A binder to this site on a Salibacter glyoxalase faces a mixed chemical problem. Along a helical surface and its neighboring loops, nonpolar side chains lie among lysines and glutamates. Covering the nonpolar groups can pay, but any charge buried with them needs a partner to replace the water it loses.

The target sequence is: MKRDNELMRIRGIESDDSQKDLESFIEMRLRPTIVFQKPILISLIRHYVKERKTNFNAFNQKVQKNIVKEFFQGEKELRKMLIQSVIGLFTINELETYYKYSTRLDTEINDYIKTEIVNNIEQLY

The starting binder is a nanobody, numbered sequentially along its chain: QVQLVESGGGLVQVGGSLRLSCVVSGSISRRYFVGWYRQAPGKRREMVADIFPDGDTDYAGSVKGRFTISRDNAKKTSYLQMNNVKPEDTGVYYCRLYYRGDYWGQGTQVTVSS

All structures and binding outcomes here come from computation, and none has been measured. Each mutant is compared with the parent sequence, meaning the best design so far.

We begin with R100F in the binder's CDR3 loop. The starting design has no reliable pose, so the arginine has no contacts to assign. In a word, predicted binding is better, and by a wide margin. The complex takes on a defined pose, although F100 makes no consistent contact, so the benefit may lie in removing the arginine. This becomes the parent sequence.

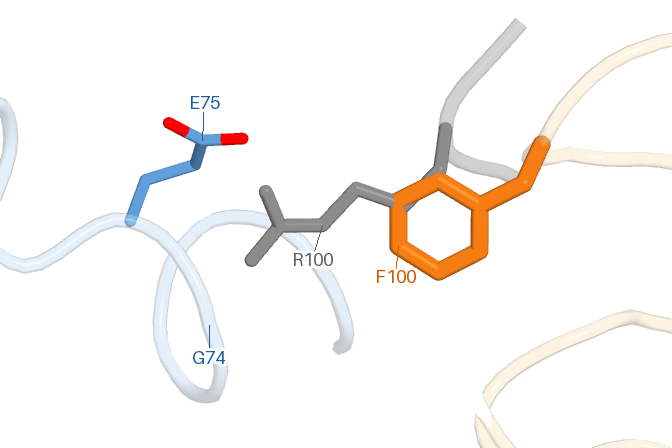
R100F near target G74 and E75, with the old side chain gray, the new one orange and target residues blue. Dashes in these pictures mark polar contacts in a single prediction; some don't hold up in repeat predictions, and the text doesn't count them.

Next come F33L, F52T, D58E and F100Y together. In the parent, F33 in CDR1 rests against target V63, N66, I67 and E70. In CDR2, F52 lies on V63 and N66, and D58 on K62. Carrying these swaps, the binder is predicted to be severely impaired. No dependable pose remains; losing two packing rings is a plausible cause, but no single swap can be blamed.

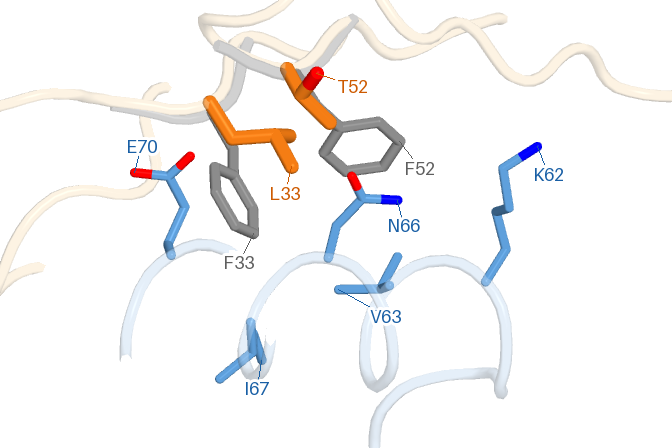
F33L and F52T overlaid on the parent's pose, with target K62, V63, N66, I67 and E70.

F52Y adds a hydroxyl to the binder ring that covers target V63 and N66. This mutant is expected to bind much worse. The tyrosine contacts K62 and N66 instead, while binder F33 loses V63 and binder D54 loses its salt bridge to K69. The hydroxyl probably suits the spot by the valine poorly.

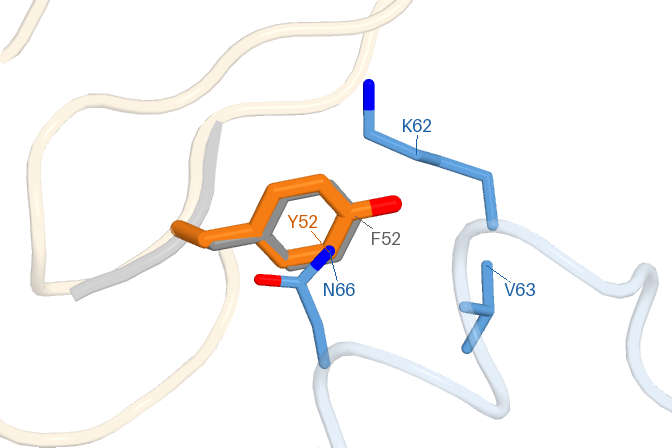
F52Y with target K62, V63 and N66.

F33M puts a flexible chain in place of the ring on target V63, N66, I67 and E70. The swap makes for a far worse binder in the model. The pose becomes uncertain, suggesting that nonpolar character alone is not enough here.

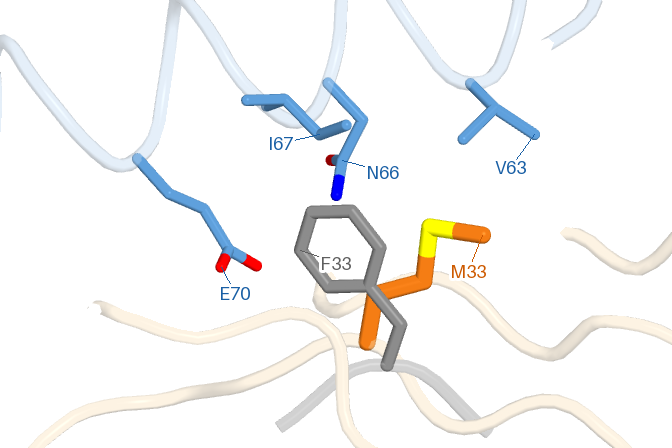
F33M with target V63, N66, I67 and E70.

Now combine R31A, F33Y, P53L and Y98F. Binder R31 forms a salt bridge with target E70, P53 leans on that same glutamate, F33 covers its helical patch, and Y98 touches target F59. The mutant is predicted to be much weaker than the parent. It has no reliable pose, and the effects of the swaps cannot be separated.

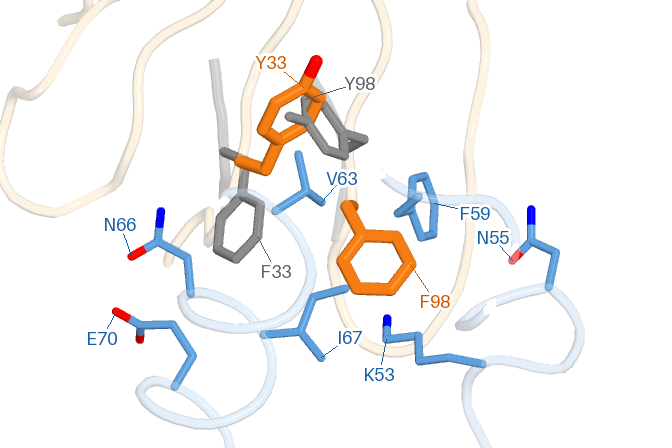
F33Y and Y98F with target K53, N55, F59, V63, N66, I67 and E70.

F33P trades the ring over target V63, N66, I67 and E70 for proline. The computed verdict is worse, by a long way. Proline reaches only N66, and the pose shifts: binder Y32 moves onto I67 and E70, and F52 onto K62, while D54 and D56 lose their salt bridges to K69 and D56 its hydrogen bond to N66. The phenylalanine seems to help position the neighboring loop.

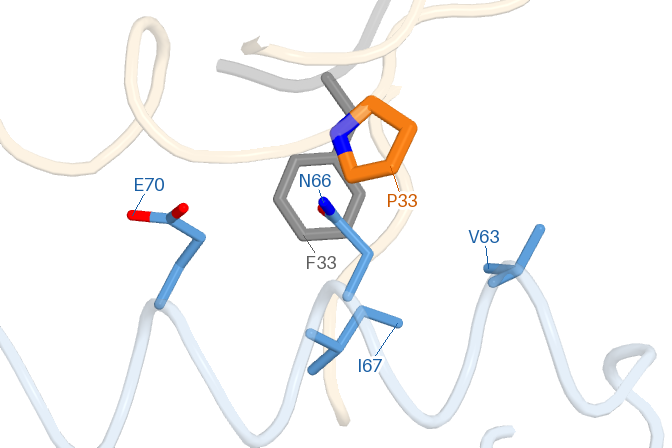
F33P with target V63, N66, I67 and E70.

F100K replaces a binder ring that has no regular partner on the target. With lysine there, modelled binding is badly impaired, and no clear pose emerges. Since arginine also leaves the pose undefined, positive charge may be unwelcome here, perhaps because target K53 is close.

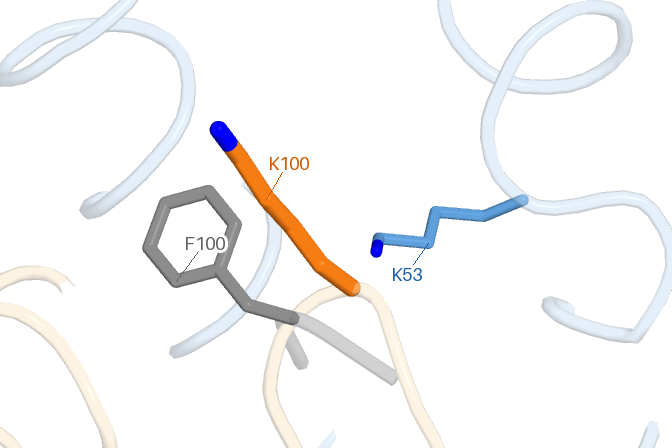
F100K overlaid on the parent's pose, with target K53.

D54I changes the CDR2 aspartate that pairs with target K69. This mutant is predicted to bind far less well. Isoleucine still touches the lysine but cannot balance its charge, and binder D56 loses its bridge to K69 too. That lysine apparently calls for an acidic partner.

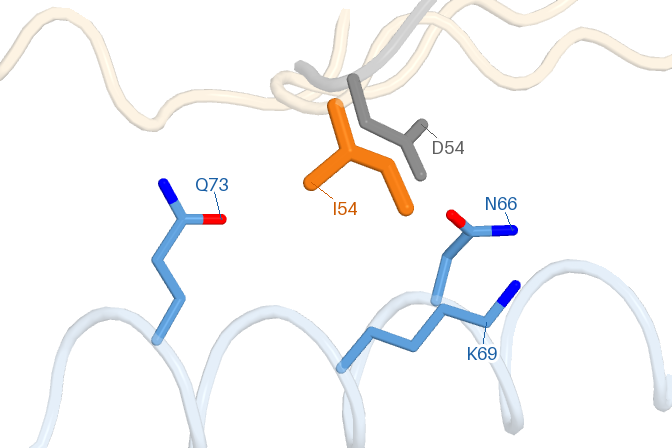
D54I with target N66, K69 and Q73.

R31N shortens and neutralizes the binder residue that bridges to target E70. The expected result is a much worse binder, with no trustworthy pose. In this parent, the salt bridge may be needed to hold CDR1 in place.

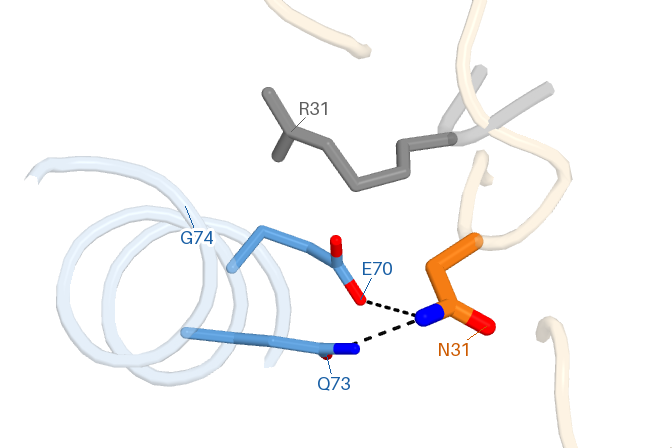
R31N with target E70, Q73 and G74.

F33T sets a small polar residue where the ring meets target V63, N66, I67 and E70. The mutant is computed to be far weaker than the parent, and its pose is unresolved. Like methionine and proline, threonine probably cannot supply the broad, flat face this patch favors.

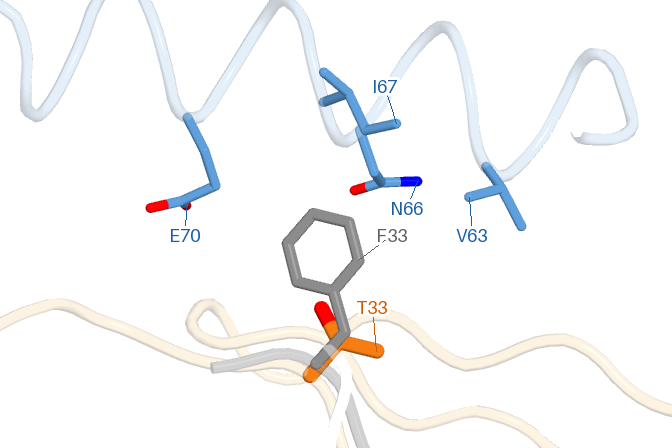
F33T overlaid on the parent's pose, with target V63, N66, I67 and E70.

Consider R31N, D50N, Y99F and F100Y as a group. Binder R31 pairs with target E70, D50 grazes V63, and F100 has no lasting contact. Y99 lies against target K53, I67, E70 and F71, with a backbone hydrogen bond to K53. In a word, the prediction is better, and this becomes the parent sequence.

N31 now touches and hydrogen-bonds to E70, and Y100 does the same with E75, while N50 and F99 keep their predecessors' contacts. Binder R30 gains a salt bridge to E75 and D58 a hydrogen bond to N60, though F33 loses V63 and D56 loses K69. The new bonds around E75 may explain the gain, but no swap is isolated. Notice that R31N, so costly alone, is accommodated in this company.

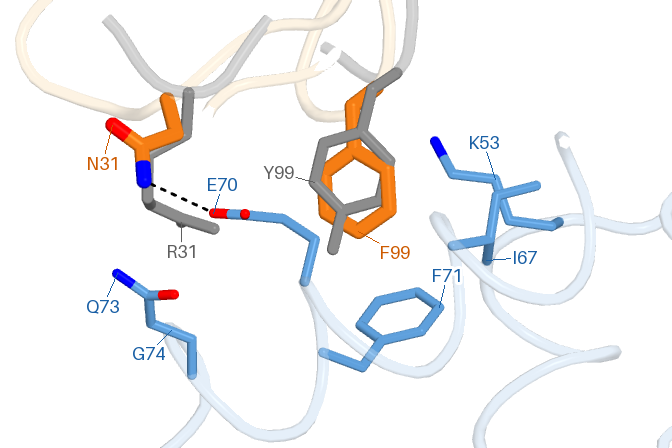
Y99F and R31N with target K53, I67, E70, F71, Q73 and G74.

P53T replaces a CDR2 proline that now only brushes target E70. Carrying it, the binder is improved in predicted binding. Threonine packs against E70 and hydrogen-bonds to it, while binder N31 gives up its packing there but keeps its hydrogen bond. An extra donor for the carboxylate is the likely benefit. The swap joins the parent sequence.

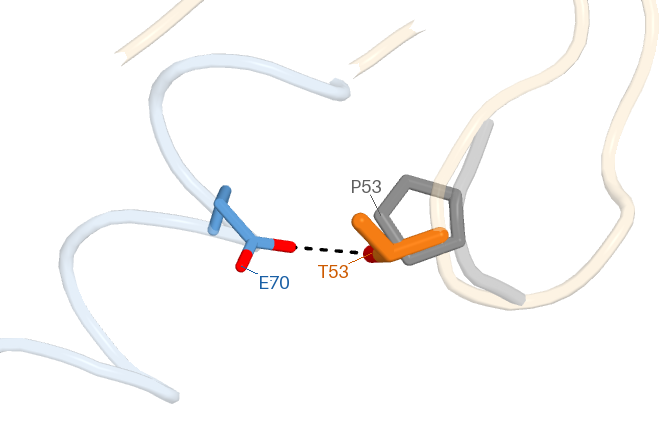
P53T with target E70.

N31H exchanges the binder amide bonded to target E70 for a ring. This mutant is expected to bind much worse. Histidine finds no stable contact, and the binder's R30, D54 and D56 lose their links to E75, K69 and N66, respectively. New contacts from F52, R96 and Y98 do not compensate. The ring may be unable to reproduce the amide's bonding geometry.

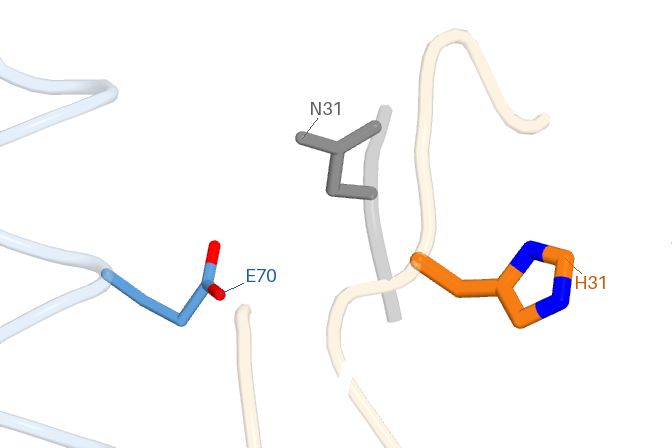
N31H with target E70.

Take R30H, D56T, F99H and Y100R together. Binder R30 and Y100 both hold target E75, D56 bonds to K62 and N66, and F99 covers K53, I67, E70 and F71. The set makes for a far worse binder in the prediction, with no credible pose. Several anchors change at once, so their shares of the loss are unknown.

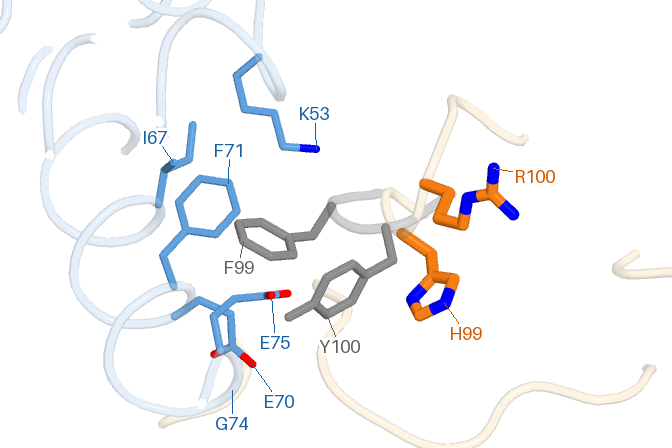
Y100R and F99H overlaid on the parent's pose, with target K53, I67, E70, F71, G74 and E75.

Another mutant carries F33P, T53S, F99Y and Y100F. Binder F33 currently lies on target N66, I67 and E70, T53 bonds to E70, F99 fills the patch by F71, and Y100 bonds to E75. It is predicted to be much weaker than the parent and lacks a settled pose. F33P is a suspect, given its earlier effect alone, but the others may contribute.

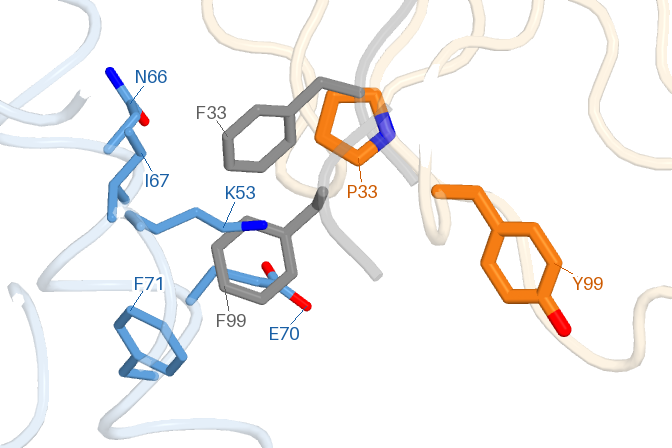
F99Y and F33P overlaid on the parent's pose, with target K53, N66, I67, E70 and F71.

Y100T keeps a hydroxyl but removes the ring that rests on target E75. In a word, computed binding is worse. Threonine only skims target K53, and the bonds from binder R30 to E75 and N31 to E70 vanish, despite added packing by F52 and Y98. The side chain is probably too short to reach E75.

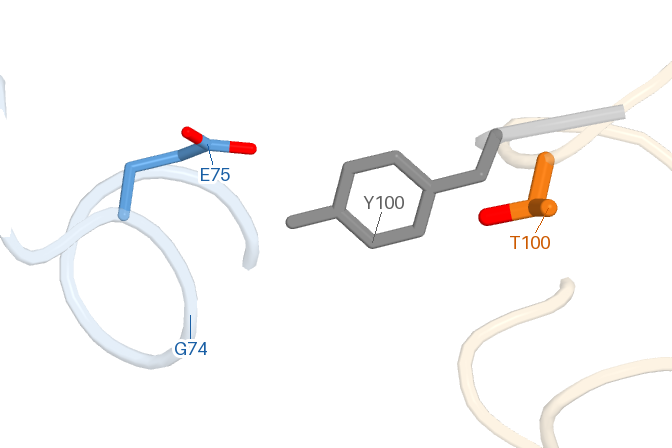
Y100T with target G74 and E75.

Y100K offers a positive charge in place of the tyrosine bonded to target E75. With this swap, predicted binding is greatly impaired. Lysine hardly touches the glutamate. Binder R30 loses E75, N31 loses its bond to E70, and T53 its packing there, although F52 gains K62. A nearby opposite charge evidently does not guarantee a salt bridge.

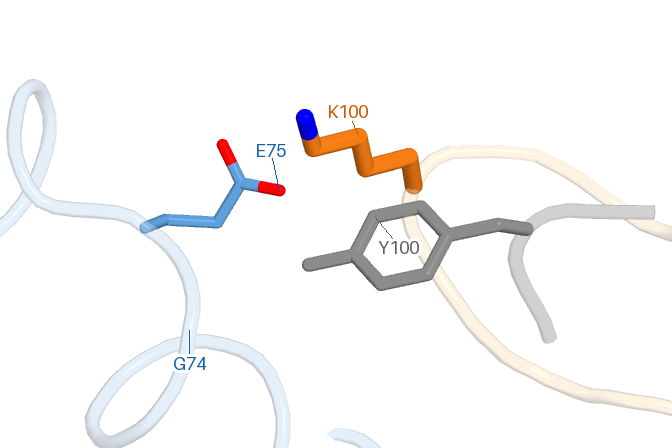
Y100K with target G74 and E75.

The best design overall is the one obtained with P53T. It differs from the start by R31N, D50N, P53T, Y99F and R100Y, has a confidently modelled interface, and is predicted to bind far better.

Its sequence is: QVQLVESGGGLVQVGGSLRLSCVVSGSISRNYFVGWYRQAPGKRREMVANIFTDGDTDYAGSVKGRFTISRDNAKKTSYLQMNNVKPEDTGVYYCRLYFYGDYWGQGTQVTVSS

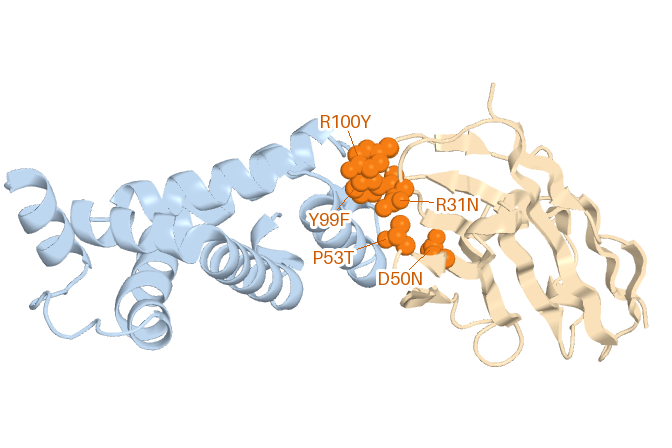
The final complex, with the target pale blue, the binder pale orange and side chains that differ from the start as orange spheres.

What does this target want from a binder? The predictions favor aromatic rings on the helical surface: binder F33 over target N66, I67 and E70, F52 over V63 and N66, and F99 by I67 and F71, where tyrosine makes the same contacts. Around them, they favor matched polar partners. Binder D54 pairs with target K69, D56 with K62 and N66, and D58 with N60, while the backbones of T57 and F99 bond to K62 and K53. Target E70 takes hydrogen bonds from binder N31 and T53, and E75 is held by R30 and Y100.

The predictions argue against replacing binder F33 with a nonaromatic residue, adding a hydroxyl at 52, making 54 nonpolar, putting histidine at 31, or placing a short or positively charged side chain at 100. They support asparagine at 31 only alongside the swaps that accompany it, so each side chain has to be judged within its own parent sequence.